Fitting a minibinder to a DUF6455 protein

A tryptophan, with its broad ring and hydrogen-bonding NH, sits on a helix of our target, a DUF6455 domain-containing protein from Rhodobacterales. The site around it mixes hydrophobic side chains with arginines. Our binder has 68 residues in three helices. All structures and binding effects here come from computation, not experiment.

Target: MHSLGNPIKHFWLVQDMARSTGVDLAQARRDGRLSPEDWSAMVTRCRGCQWTEGCEHWLDANKQGADAEVPPGCANRAVFDRLRETV

Starting binder: SYLKMLDEFVAQLKERAEKSKNPKEVVDDLEFFRDYIINIIINASGVSESELRSMLSQFEAKIDKMLQ

Modelled complex:
């Protein structure tokens, strides 16, 4: 299967991942560190992720924190790591 | 359709807003979803400017109703 995942599901996965790992996407946008194009690419990349079920389980386990390390299976790991480093 | 997708998002955002006491998060989610949906529509073939304006107008109306 090569179709992209559901856009709304993956929208929420990206938002939840950011919140669990301490990445403030809104601040990154205000600072010019996350362009609208970068944001759209993050969601589309998540929609192509092969680790969606693992991501959902990880997020369920990490809801309470805001400082978890980005899991290595996340398709957006490099972007999240970049955004975290500029705090 | 895109209208069906917008209805689904509004329902999910409403559920999250009821659990959240932080209105800033709700506003952030709305803005990020709007940016993503605009990108999807712009990149889709066969969607006219008038269809885009109609969908965005309906989305804004649904959001206004939810925030009341």
């Amino acid at each position: 299967m090569h179709s992209l995942g559901n856009p709304i599901k993956h929208f929420w996965l990206v938002q939840d991942m950011a919140r669990s790992t301490g990445v403030d996407l809104a601040q990154a946008r205000r600072d010019g560190r996350l362009s609208p194009e970068d944001w759209s690419a993050m969601v589309t990349r998540c929609r192509g992720c092969q680790w969606t079920e693992g991501c959902e389980h990880w997020l369920d386990a990490n809801k309470q924190g805001a400082d978890a390390e980005v899991p290595p299976g996340c398709a957006n790991r490099a972007v999240f790591d970049r955004l975290r480093e500029t705090v | 359709s895109y209208l069906k997708m917008l209805d689904e998002f509004v329902a999910q955002l409403k559920e999250r807003a009821e659990k959240s006491k932080n209105p800033k998060e709700v506003v952030d989610d709305l803005e990020f979803f709007r940016d993503y949906i605009i990108n999807i529509i712009i990149n889709a073939s066969g969607v006219s400017e008038s269809e885009l304006r109609s969908m965005l107008s309906q989305f804004e109306a649904k959001i206004d109703k939810m925030l009341q």

Every mutation is in the binder. Each mutant is compared with the parent, the best design so far, and its mutations carry forward only if it becomes the new parent.

Problem: On the binder's second helix, F32 packs against target F11, L25, A26, R29 and W39, while D29 forms a salt bridge with target R19. L13 touches target W12, and K24 lies near target R30. Is L13M/K24Y/D29V/F32S a predicted gain, loss or wash?

Solution: A large loss. S32 hydrogen-bonds to target Q15 but gives up target L25, A26 and R29, and V29 cannot form the salt bridge. Serine is probably too small here, though the other mutations may share the blame.

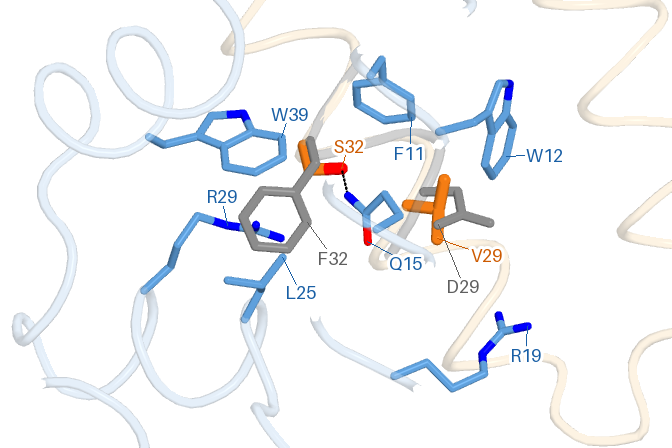
F32S and D29V near target F11, R19 and W39, with old side chains gray, new ones orange and target residues blue. In every panel, a dashed line is a polar contact in that particular model; some don't hold up in repeat predictions, and the text doesn't count them.

Problem: Binder L13 packs on target W12, and F33 on target I8 and F11. True or false: L13E/F33Y and the parent are predicted to bind about equally?

Solution: False; the mutant is far worse. It has no reliable modelled pose, so there are no contacts to read. Putting a charge and a hydroxyl into hydrophobic surroundings is a plausible cause.

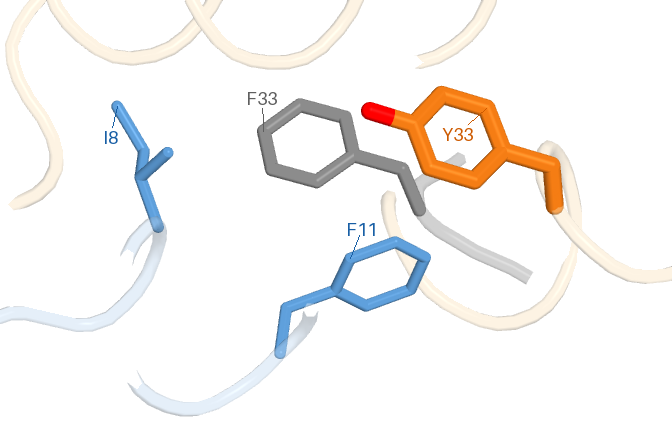
F33Y with target I8 and F11.

Problem: On the second helix, D35 forms a salt bridge with target R29, and I38 has no lasting target contact. What is the predicted effect of D35A/I38T?

Solution: Positive, and this becomes the parent. A35 only grazes target R29 and W39, T38 stays clear, and binder N39 gains a hydrogen bond to target S40. The salt bridge appears dispensable, perhaps because it barely repays the cost of stripping water from two charges.

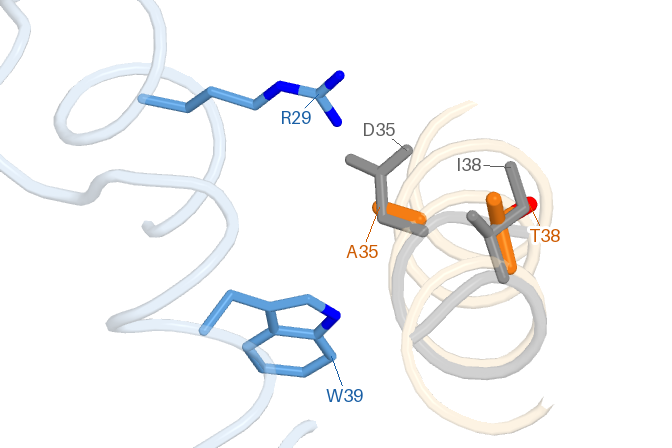
D35A and I38T with target R29 and W39.

Problem: Binder F32 sits between target F11 and W39, N39 hydrogen-bonds to target S40, and S45 lies in a loop without target contacts. How does F32M/N39V/S45G affect the computed favourability of binding?

Solution: It goes up, giving a new parent. M32 keeps the ring's contacts, including the backbone hydrogen bond to target W39, and adds target Q15. V39 packs on target P36 and S40. Flexible methionine may fit better than a rigid ring, but the credit belongs to the set.

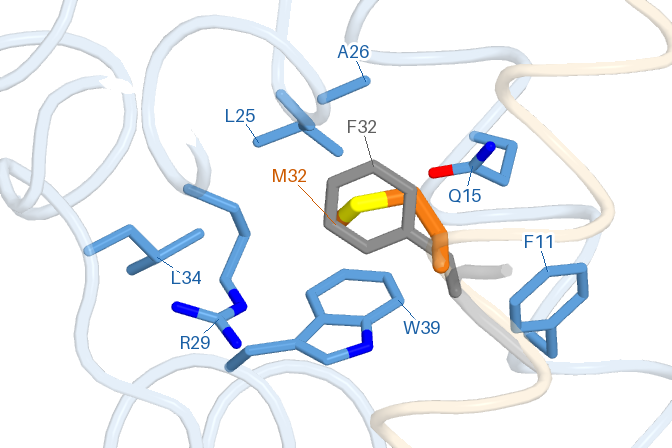
F32M among target F11, Q15, L25, A26, R29 and W39.

Problem: Binder E25 packs on target R19 with a backbone hydrogen bond, while Y2 makes no lasting contact. Would dropping Y2N/E25R from the panel mean missing a better predicted binder?

Solution: No, it comes out about the same. R25 still packs on target R19 despite the like charge. Binder M5 and E8 leave target I8 as the third helix's M55 reaches it, apparently an even trade.

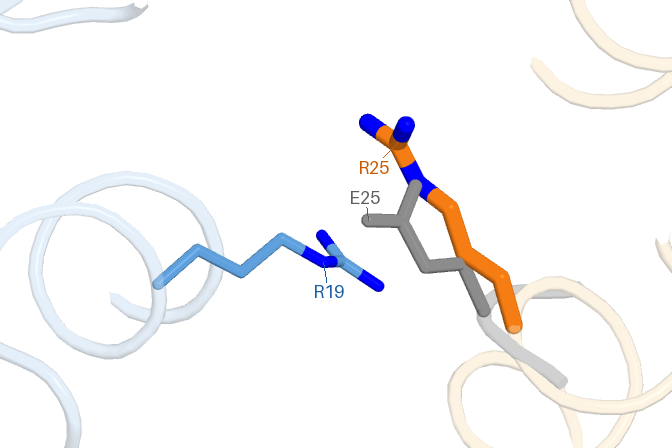
E25R beside target R19.

Problem: On the first helix, Q12, L13 and R16 touch target W12, and R16 pairs with target D16. On the second, D28 pairs with target R30. How would Q12N/L13I/R16W/D28Y change the modelled interaction?

Solution: It would weaken it greatly. All three first-helix positions lose contact, and Y28 only brushes target Q15 and A26. Losing the salt bridges and that grip on the tryptophan together is the likely cost.

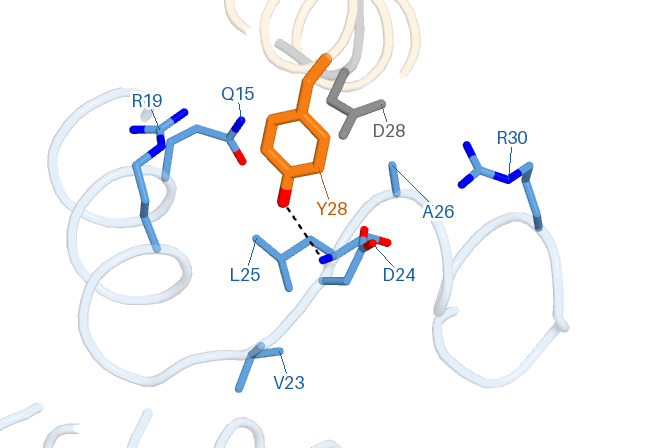
D28Y near target Q15, A26 and R30.

Problem: Binder Q12 hydrogen-bonds to target W12, and M32 nestles among target F11, Q15 and W39. A quick check on Q12E/M32F: predicted gain, loss or wash?

Solution: Loss. E12 keeps the old contacts, but F32 misses target Q15, and binder K24 loses a salt bridge to target D24. This supports methionine at 32, although the new charge at 12 could also matter.

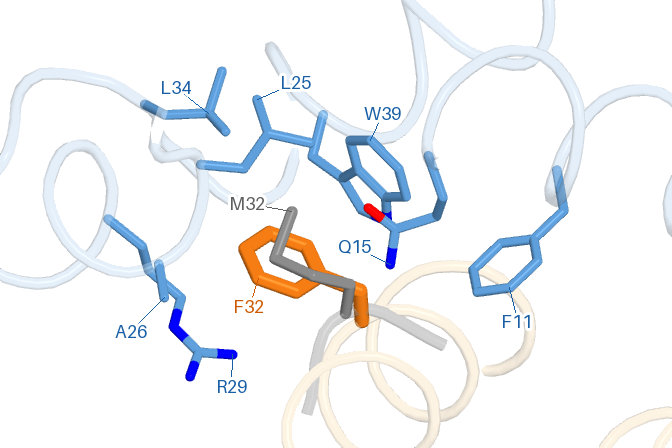
M32F among target F11, Q15 and W39.

Problem: Binder D29 packs on target W12, hydrogen-bonds to target Q15 and pairs with target R19. I42 has no lasting contact. The claim is that D29S/I42K matches the parent in predicted binding. True or false?

Solution: True, they are about equal. S29 keeps only the packing on target W12, and K42 stays clear. The aspartate's polar contacts seem to add little overall.

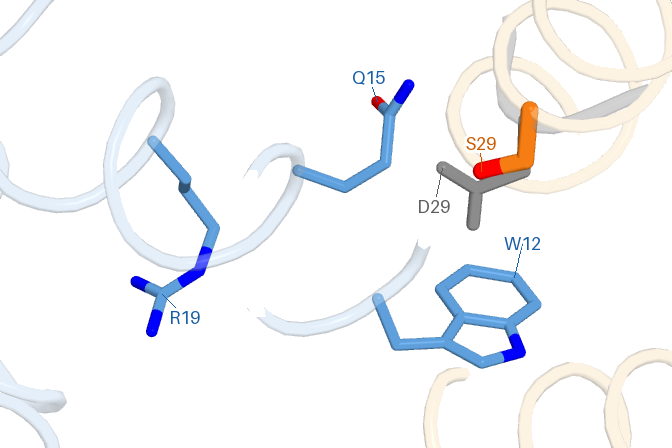
D29S with target W12, Q15 and R19.

Problem: Binder E25 rests on target R19, while Y2 and V27 lack lasting contacts. What, does Y2N/E25R/V27L do to predicted binding?

Solution: Nothing. The contacts shift as they did with Y2N/E25R, and L27 does not reach the target, which probably explains why it adds so little.

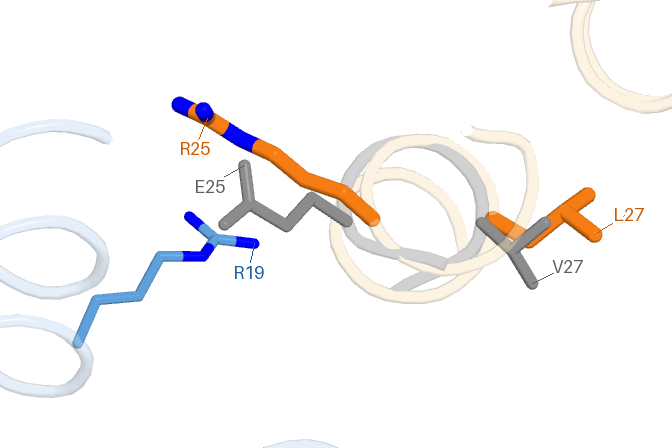
E25R and V27L with target R19.

Problem: Binder L13 grazes target W12, and F33 packs on target F11. What happens to the computed favourability of binding with L13M/F33L?

Solution: It goes down. M13 packs on target W12 and L33 still meets target F11, but binder F9 and Q12 lose their packing on the tryptophan. Leucine may be a poorer partner for a ring than phenylalanine, though neither mutation is tested alone.

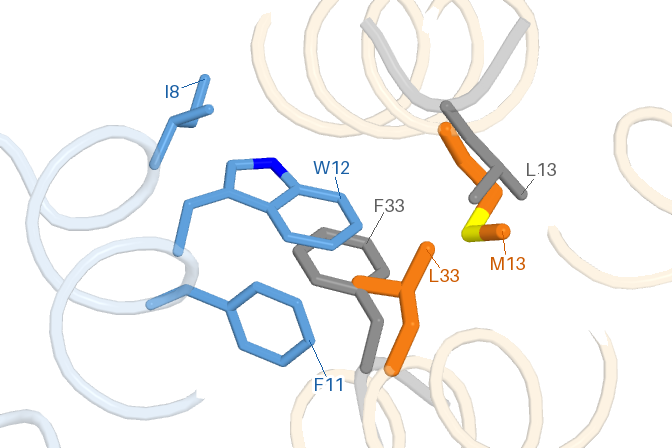
F33L and L13M with target I8, F11 and W12.

Problem: Binder E25 touches target R19, D28 pairs with target R30, A35 grazes target R29 and W39, and G45 sits in its loop. If I skip E25Q/D28E/A35D/G45S, do I miss a better predicted binder?

Solution: No, binding is expected to decline. E28 keeps its salt bridge and D35 regains one with target R29, while Q25 loses the backbone hydrogen bond. Restoring a salt bridge is evidently no guarantee, but the contacts single out no culprit.

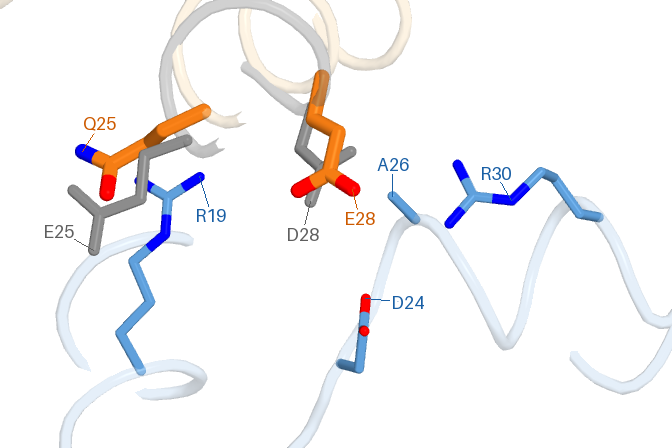
D28E and E25Q with target R19, D24, A26 and R30.

Problem: Binder F33 packs on target F11, and Y36 on target P7, W39, S40 and V43. How would F33A/Y36F alter the predicted interaction?

Solution: It would weaken it sharply. A33 still touches target F11, and F36 gains that residue but loses target S40. Alanine probably buries too little surface, and the missing tyrosine hydroxyl may add to the cost.

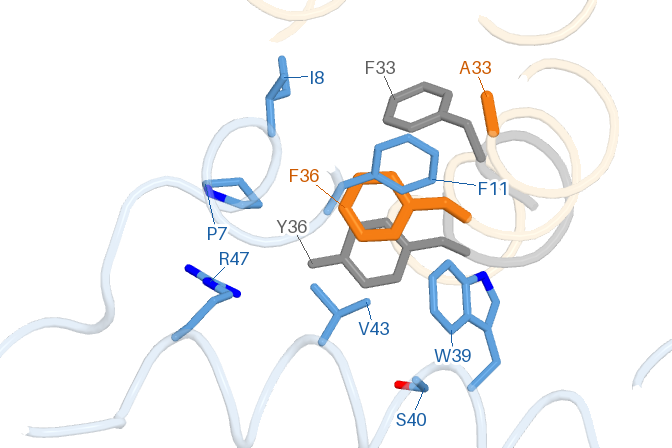
Y36F and F33A near target F11, W39, S40 and V43.

Problem: Binder E25 and D29 both contact target R19, with D29 also reaching target W12 and Q15. P23 and R34 have no lasting contacts. Is P23R/E25R/D29S/R34H a computed gain, loss or wash?

Solution: Gain, and it becomes the parent. R25 lies near target R19, and S29 packs on target W12. Binder M55 replaces M5 against target I8, and Q58 hydrogen-bonds to target N6. E25R and D29S each appeared in neutral mutants, and so did this shift, so the contacts don't explain the gain. The combination, or the mutations outside the interface, may be responsible.

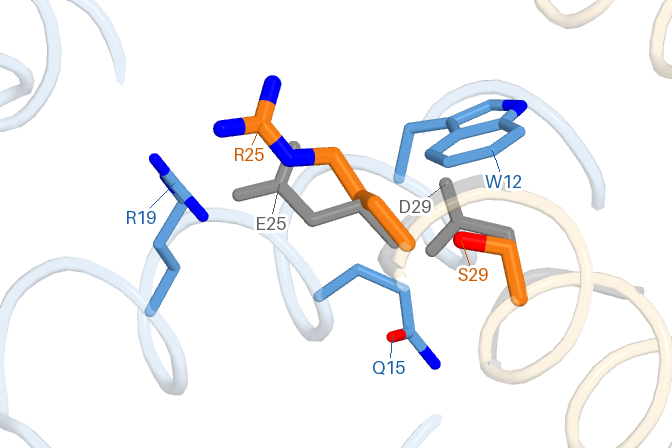
D29S and E25R with target W12, Q15 and R19.

Problem: Binder R25 is near target R19, E31 pairs with target R30, M32 lies between target F11 and W39, and third-helix F59 packs on target F11 and W12. True or false: R25E/E31D/M32K/F59Y leaves predicted binding about unchanged?

Solution: False; it is far worse. E25 gains a salt bridge with target R19 and Y59 keeps the old contacts, but the shorter D31 loses target R30. K32 hydrogen-bonds to target Q15 yet loses target A26 and R29. A charge in this largely hydrophobic pocket, near an arginine, is a likely liability.

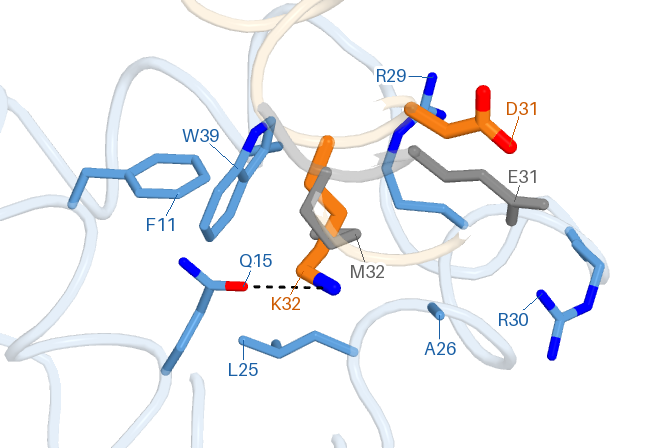
M32K and E31D near target Q15, R29, R30 and W39.

Problem: Binder K24 grazes target D24, M32 fills the pocket beside target Q15, and F59 and I63 pack on target W12. How does K24N/M32F/F59M/I63V affect predicted binding?

Solution: Negatively, and by a wide margin. N24 and V63 lose contact, while M59 keeps its partners. F32 reaches target L34 but again misses target Q15. A poorer pocket fit and thinner cover on target W12 may both contribute.

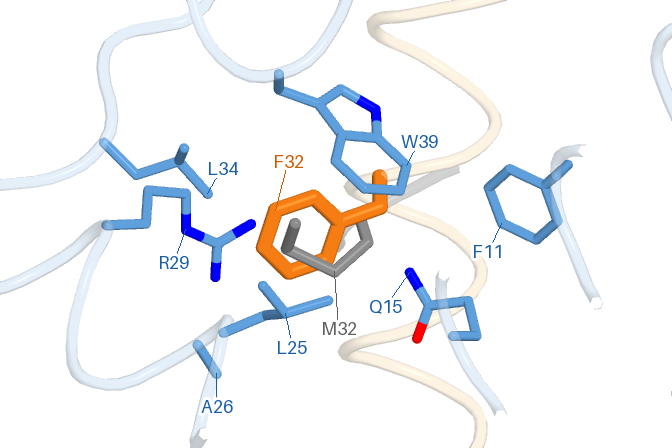
M32F with target F11, Q15, L34 and W39.

Problem: Binder A35 brushes target R29 and W39, while Q58 hydrogen-bonds to target N6 and packs on target I8. How does the modelled favourability of binding respond to A35N/Q58Y?

Solution: It falls. N35 adds no contact, and binder V39 leaves target P36. Y58 packs on target N6, I8 and K9 but loses the hydrogen bond, which its extra bulk may not repay.

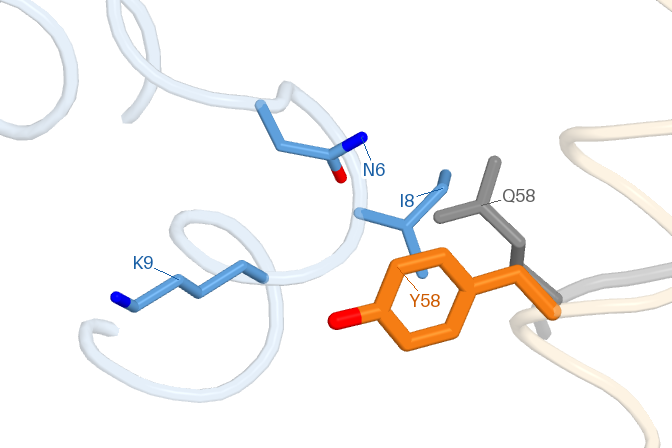
Q58Y with target N6, I8 and K9.

The best design overall combines D35A/I38T, F32M/N39V/S45G and P23R/E25R/D29S/R34H. It has a confidently modelled interface and is predicted to bind far better than the start.

Final binder: SYLKMLDEFVAQLKERAEKSKNRKRVVDSLEMFHAYITVIIINAGGVSESELRSMLSQFEAKIDKMLQ

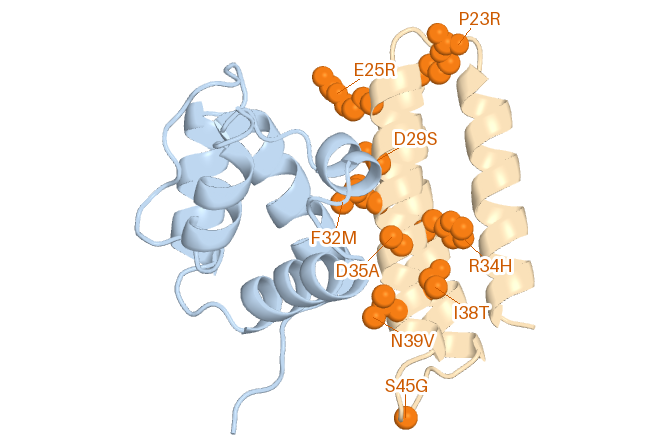
The final complex, with the target pale blue, the binder pale orange and side chains that differ from the start as orange spheres.

The predictions favor a hydrophobic centre, with the caveat that every mutant changes several positions. Binder position 32 suits methionine, lying among target F11, Q15, L25, A26, R29 and W39. Beside it, keep aromatic F33 against target I8 and F11, Y36 across target P7, W39 and V43, and compact V39 on target P36. On the third helix, M55 covers target P7 and I8, while F59, K62, I63 and M66 pack on target W12.

At the rim, the favored design has acidic D28 and E31 facing target R30, an amide at 58 for target N6, and small side chains at 29 and 35. Avoid serine, lysine or a return to phenylalanine at 32, and be wary of shrinking 33 or 63. Salt bridges to target R19 and R29 look optional, and the predictions give no reason to sacrifice central packing for them.